How can a small protein grip a surface that is part helix and part exposed strand? A strand's backbone needs hydrogen-bond partners, while greasy side chains need cover from water. The target is the small subunit of acetolactate synthase from Bacteroidota, and the binder is an 81-residue miniprotein. All structures and binding changes here are computed predictions, unconfirmed by measurement.

Target sequence: MKEKRFKLSVFTENMPGMLSRITIIFTRRKINIESLNVSESEVKGISRFKIVVHTSEEQIIKITKQLEKQVDVLKANYYSESDMLLQGLEGTKFSKNTIN

Starting binder: GPPLPTTVTIEVDKDTKKVEATGPDVEVEVDKNHVHVTIDDDRTIDITFDDDGNVYVTVVEDGEKAKFKVKSLTFDFPFPQ

Co-folded model of the target and the binder:
């Protein structure tokens, strides 16, 4: 399987145990998390996880779908390094618009 | 008024160990290879480091435990009371 570097952006309610519930999705698949960033989003009470992993596109699709099925997960998106068009939009991030 | 919320900022990787915490019920211990944060009696974040730049994270929260390995961790938000 061809592995690529993906960035996930996950928005959740700020609830106890969300860190555990989200990270276990990766560890049970034996996927190492390269980078994990957790912070409060621009919407109060909503947390944002930025997760960088190396995995196959098949796996990241399954992971994203599993994240979206979690009760307290509001939205999950992934981007690959090959999404240079989106990254080439220079400072155009999906932060404020991805909550809606 | 209500007490100040507990905030925790952790930024760690092979080159960085920044830990800042404010609030009434947070304790932070930092040494060469270990960061330990306790929030109330119920929540802990335990971080250890190896020589290869791996960051080993254990979080206990609400009776649940997460254990994972990363190269970089940033944790920055208020914890709910």
């Amino acid at each position: 399987m061809k592995e690529k570097r993906f960035k996930l952006s996950v928005f959740t309610e700020n609830m106890p145990g969300m860190l555990s519930r989200i990270t276990i999705i990766f560890t049970r698949r034996k996927i190492n998390i390269e980078s994990l960033n957790v912070s409060e989003s621009e919407v109060k009470g909503i947390s944002r996880f930025k997760i960088v992993v190396h995995t196959s596109e098949e796996q990241i699709i399954k992971i994203t779908k599993q994240l979206e099925k979690q009760v307290d997960v509001l939205k999950a998106n992934y981007y690959s390094e090959s999404d240079m068009l989106l990254q080439g939009l220079e400072g155009t991030k999906f932060s404020k618009n991805t909550i809606n | 008024g209500p007490p100040l919320p507990t905030t925790v900022t952790i930024e760690v990787d092979k080159d960085t160990k920044k830990v800042e915490a404010t609030g009434p019920d947070v304790e932070v211990e930092v040494d060469k290879n270990h960061v330990h944060v306790t929030i109330d009696d119920d929540r802990t974040i335990d971080i250890t480091f190896d020589d290869d730049g791996n960051v080993y994270v254990t979080v206990v929260e609400d009776g649940e435990k997460a254990k994972f390995k990363v190269k970089s961790l940033t944790f920055d938000f208020p914890f709910p009371q």

At the start, binder S72, T74 and D76 pair their backbone with the target strand from E34 to E40. Binder V59, A66 and F68 meet the target helix at L19, S20 and T23. Each variant is built on the baseline, the best design so far.

Problem: Does H to V at position 36 make the binder less effective?

Solution: Yes, less effective, by prediction. Neither residue at this binder strand position steadily touches the target, so contacts leave the loss unexplained. H36 stays.

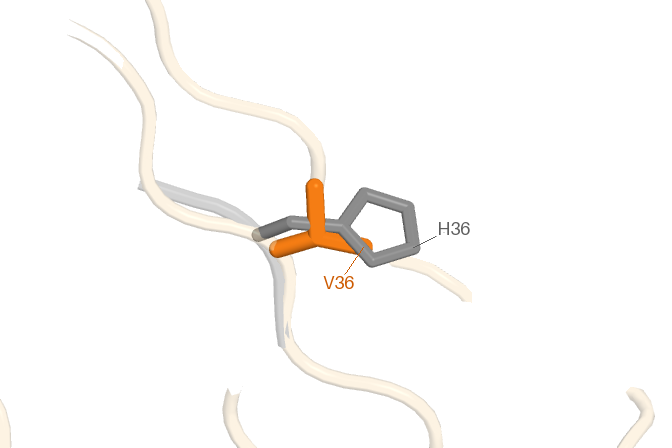
H to V at position 36, with no target residue near enough to draw; close-ups show old side chains gray, new ones orange and target residues blue. These views use one predicted model apiece and draw its polar contacts as dashes; the discussion ignores those that don't recur across predictions.

Problem: What do K to L at position 69 and K to H at position 71 do to the interaction?

Solution: They are predicted to loosen it greatly. Binder K69 grazes target N32 and I33, while loop residue K71 pairs backbones with target E34 and rests against it. The variant has no reliable placement. Losing positive charge near E34 may matter, but both changes are dropped without being separated.

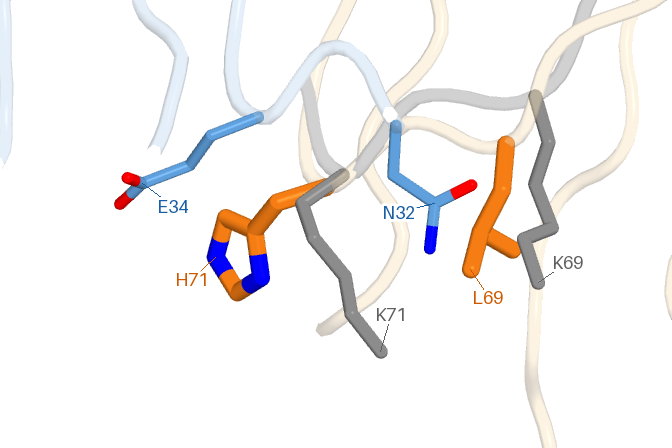
K to L at position 69 and K to H at position 71, with target N32 and E34.

Problem: Do E to D at position 61, D to P at position 62 and V to I at position 70 help or harm?

Solution: They harm predicted binding badly. In the baseline, binder E61 and D62 touch target P16, E61 hydrogen-bonds to the target G17 backbone, and V70 meets target I33. No convincing complex remains. Shorter reach or a stiffened loop could be responsible; none of the changes is kept.

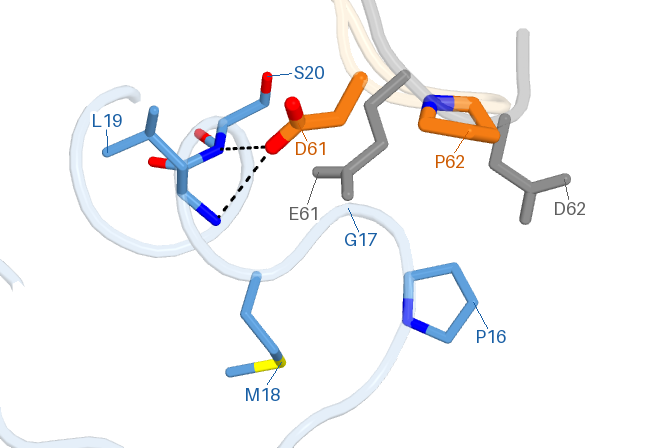
E to D at position 61 and D to P at position 62, with target P16 through S20.

Problem: Does F to I at position 68 weaken binding?

Solution: Yes, greatly, in the model. Binder F68 spans target T23 on the helix and L36 on the strand, whereas isoleucine reaches only T23. The broad ring probably fills this space better, and it stays.

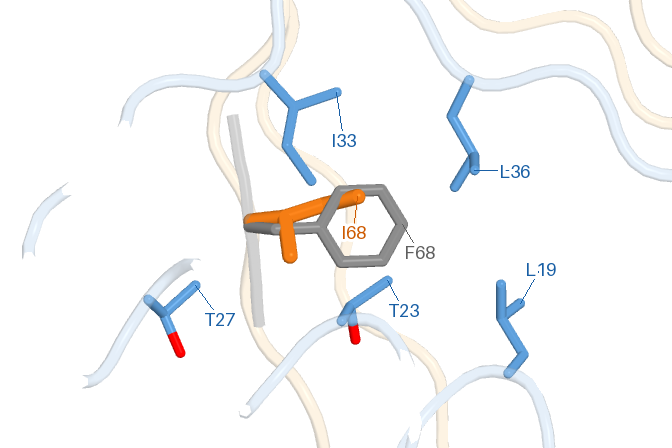
F to I at position 68, with target L19, T23, T27, I33 and L36.

Problem: What does F to Q at position 77 do to the interaction?

Solution: It tightens the predicted interaction. Binder F77 lies against target N14, V38, S39 and E40. Glutamine keeps the S39 contact and hydrogen-bonds to target S47, suggesting that an amide suits this largely polar patch better than a ring. Q77 joins the baseline.

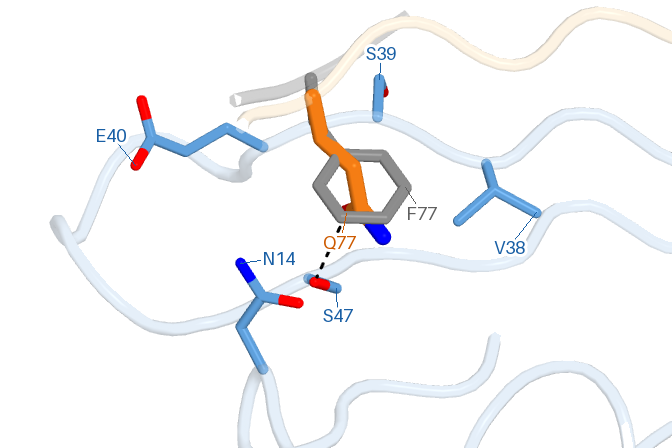
F to Q at position 77, with target N14, V38, S39, E40 and S47.

Problem: Do F to Y at position 68 and K to G at position 71 help or harm?

Solution: They harm, severely, by prediction. Binder F68 sits between target helix and strand, and K71 pairs with the target E34 backbone, but the variant finds no dependable fit. A buried hydroxyl or a floppier loop might explain this. Both are discarded.

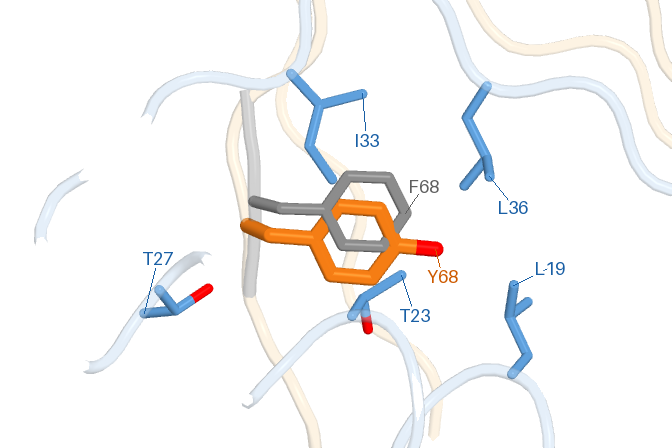
F to Y at position 68, with target L19, T23, T27, I33 and L36.

Problem: Do D to N at position 62, K to R at position 69 and K to Y at position 71 make the binder less effective?

Solution: Yes, far less, as computed. The original residues sit by target P16, N32 and E34, respectively, and the variant cannot be placed with confidence. Replacing binder K71 again accompanies a loss, though never on its own. The baseline stands.

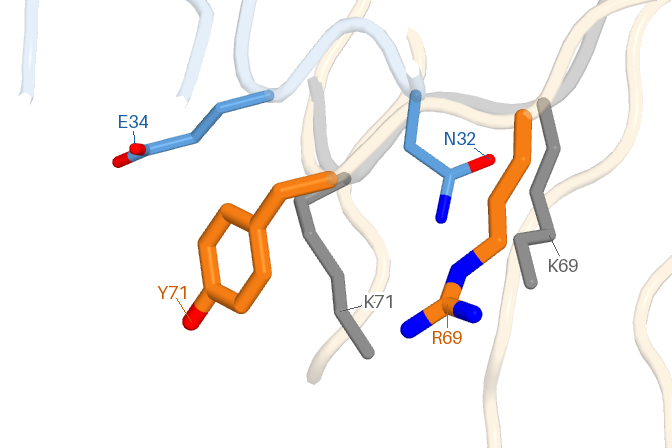
K to R at position 69 and K to Y at position 71, with target N32 and E34.

Problem: What do S to K at position 72 and F to I at position 75 do to the interaction?

Solution: The model has it tightening. Binder K72 keeps serine's backbone bonds to target E34 and L36, and I75 touches target V38 as phenylalanine does. Binder D76 recovers a backbone bond to target E40, while F68 loses touch with target L36. Lysine may complement acidic E34, and isoleucine favors strands, but neither earns separate credit. Both carry forward.

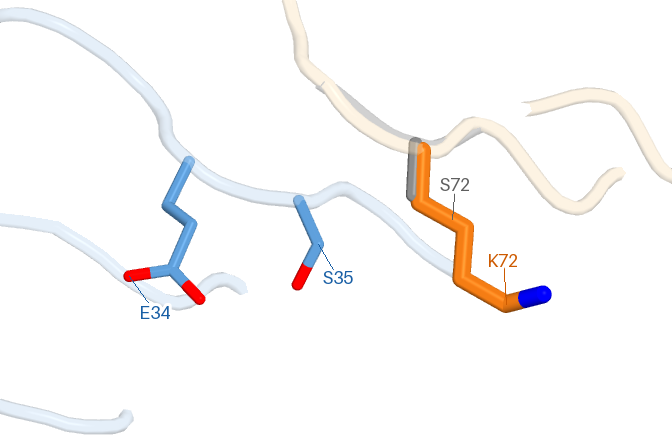
S to K at position 72, with target E34 and S35.

Problem: Do P to E at position 2 and P to K at position 78 help or harm?

Solution: They harm predicted binding. Binder position 2 has no lasting target contact either way. K78 preserves proline's backbone bond to target N14 and contact with E40, but binder P80 leaves target M15 and P16. Proline may hold the tail in place. Neither change stays.

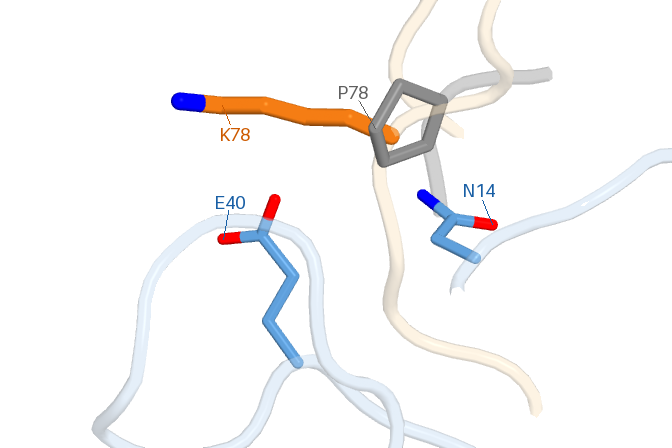
P to K at position 78, with target N14 and E40.

Problem: Does E to F at position 64 make the binder less effective?

Solution: No; it is predicted to be about equally effective. Binder E64 touches target G17. The ring adds target R21, but binder E61 loses target P16, perhaps an even trade. E64 remains in the baseline.

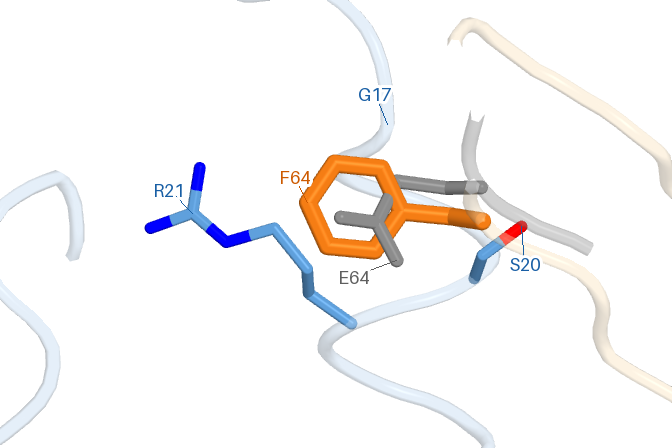
E to F at position 64, with target G17, S20 and R21.

Problem: What do K to R at position 65, F to S at position 68 and T to A at position 74 do to the interaction?

Solution: They loosen it sharply in the prediction. Binder K65 brushes target S20, F68 covers target T23, and T74 pairs with the target strand while touching N37. No trustworthy arrangement survives. Removing the ring is a plausible cause, given the isoleucine result, though alanine also favors strands less than threonine. All are dropped.

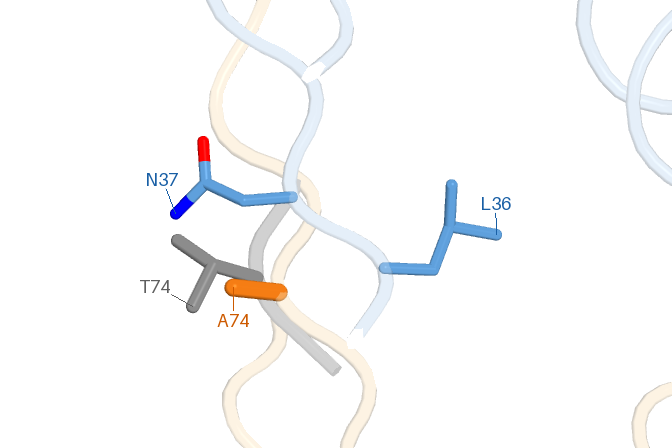
T to A at position 74, with target L36 and N37.

Problem: Do E to M at position 61, A to S at position 66 and P to F at position 78 help or harm?

Solution: They do great harm to modelled binding. Binder M61 cannot supply glutamate's hydrogen bond to the target G17 backbone, F78 loses the backbone bond to target N14, and P80 leaves target M15 and P16. New hydrogen bonds, from binder S66 to target T23 and Q77 to target N14, apparently cannot compensate. The baseline is unchanged.

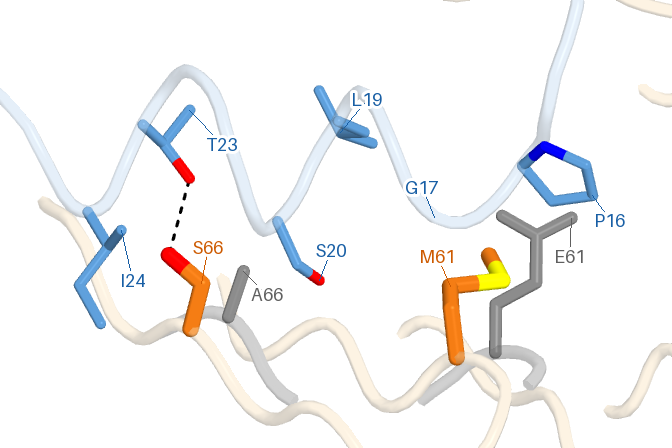
E to M at position 61 and A to S at position 66, with target P16, G17, S20 and T23.

Problem: Do E to R at position 64, L to V at position 73 and D to N at position 76 make the binder less effective?

Solution: No, more effective, by prediction. Binder position 64 moves from target G17 to lie along S20, R21 and I24, hydrogen-bonding to S20. Binder V73 still touches target L36, and N76 keeps the backbone bond to target V38 but not E40. Binder E61 shifts its bond from target G17 to S20, and I45 reaches target L19. Arginine's long chain and polar tip seem to suit the helix, but the credit is shared. All three enter the baseline.

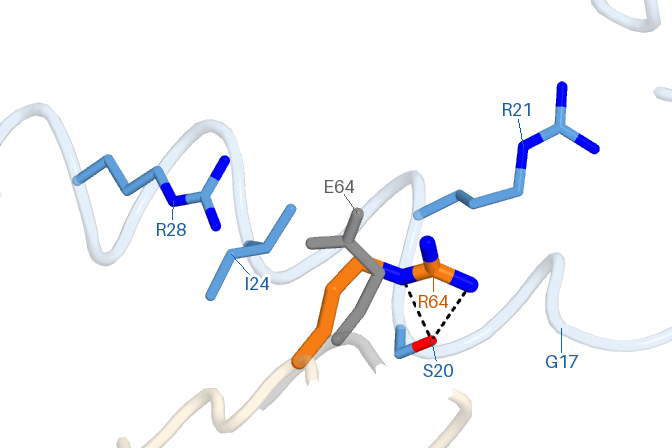
E to R at position 64, with the old binder laid onto the new pose and target G17, S20, R21, I24 and R28.

Problem: What do R to D at position 64 and P to L at position 80 do to the interaction?

Solution: They are expected to loosen it greatly. Short binder D64 loses arginine's hold on the target helix, and L80 keeps target N14 but loses M15 and P16. Binder I45 also leaves target L19, and K67 loses its backbone bond to target T27. Either change could be responsible; both are discarded.

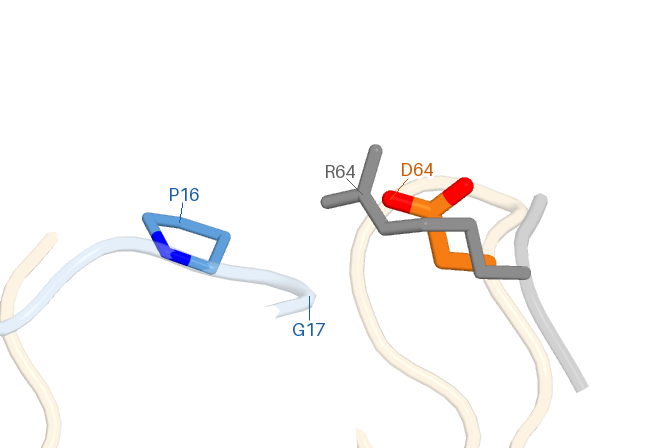
R to D at position 64, with the old binder laid onto the new pose and target P16 and G17.

Problem: Do R to K at position 43, V to A at position 73 and T to I at position 74 help or harm?

Solution: They harm predicted binding heavily. Binder K43 loses arginine's faint contact with target P16 and G17, and A73 hardly reaches target L36, while I74 preserves threonine's contacts. Binder I75 gains target L19 and L36, but Q77 loses its bond to target S47. Alanine may be too small to cover L36. None is kept.

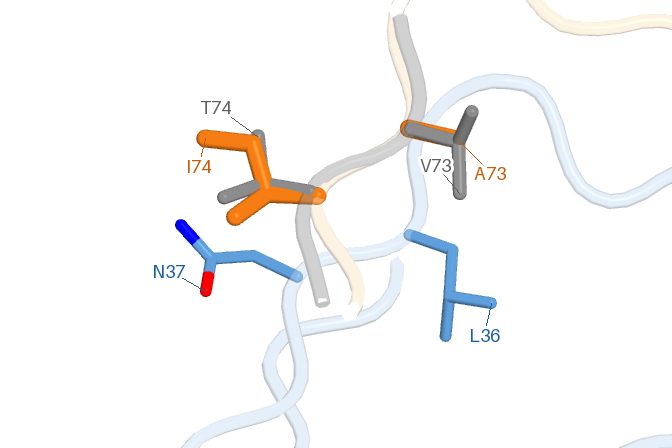
V to A at position 73 and T to I at position 74, with target L36 and N37.

Problem: Does P to M at position 78 weaken binding?

Solution: Yes, greatly, as modelled. Binder M78 retains the backbone bond to target N14 but leaves E40, and contact with target S39 passes from binder Q77 to N76. Lysine and phenylalanine here also accompany losses, suggesting that proline's rigidity matters. P78 stays.

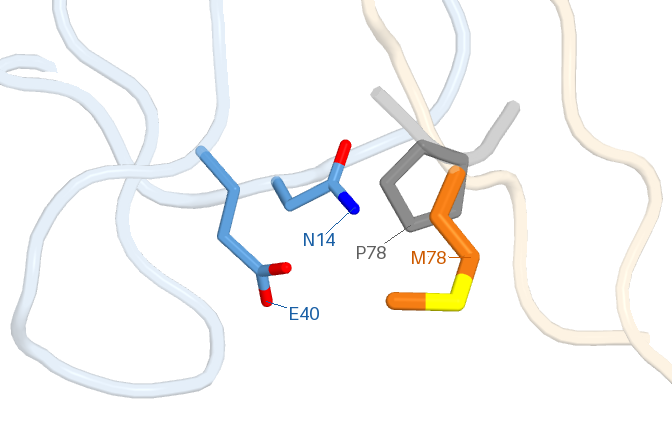
P to M at position 78, with target N14 and E40.

Problem: What does N to E at position 76 do to the interaction?

Solution: It loosens the predicted interaction. Both binder residues make the same backbone bond to target V38, so contacts offer no explanation. Negative charge near target E40 is one possibility. N76 stays.

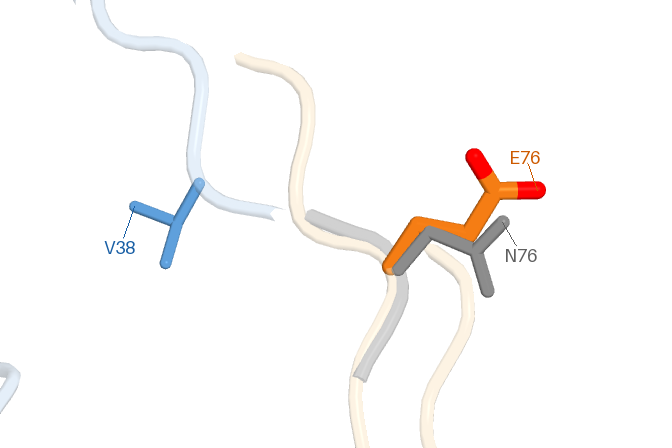
N to E at position 76, with target V38.

The best design is this last baseline, carrying R64, K72, V73, I75, N76 and Q77. Its modelled interface is confident, and its predicted binding is far better than the start's.

Final binder: GPPLPTTVTIEVDKDTKKVEATGPDVEVEVDKNHVHVTIDDDRTIDITFDDDGNVYVTVVEDGRKAKFKVKKVTINQPFPQ

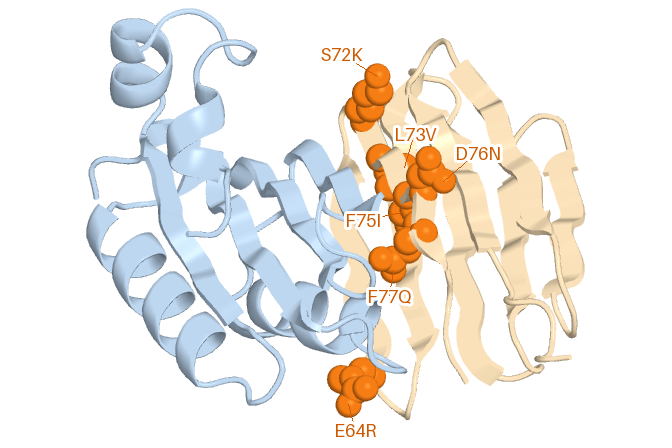
The final complex, with the target pale blue, the binder pale orange and side chains that differ from the start as orange spheres.

For this target, the predictions favor a binder whose backbone at positions 71, 72, 74 and 76 pairs with target E34, L36 and V38. Beside that strand, they favor phenylalanine at binder position 68 between target T23 and L36, a polar amide at 77 reaching target S47, proline at 78 by target N14 and E40, and asparagine over glutamate at 76.

Evidence from combined changes is less certain. It favors arginine at binder position 64 and glutamate at 61 against the target helix around S20, lysines at 71 and 72 near target E34, a hydrophobic side chain larger than alanine at 73, and proline at 80. The predictions argue against shrinking F68, replacing P78, or assuming that a residue away from the interface, such as binder H36, is free to change.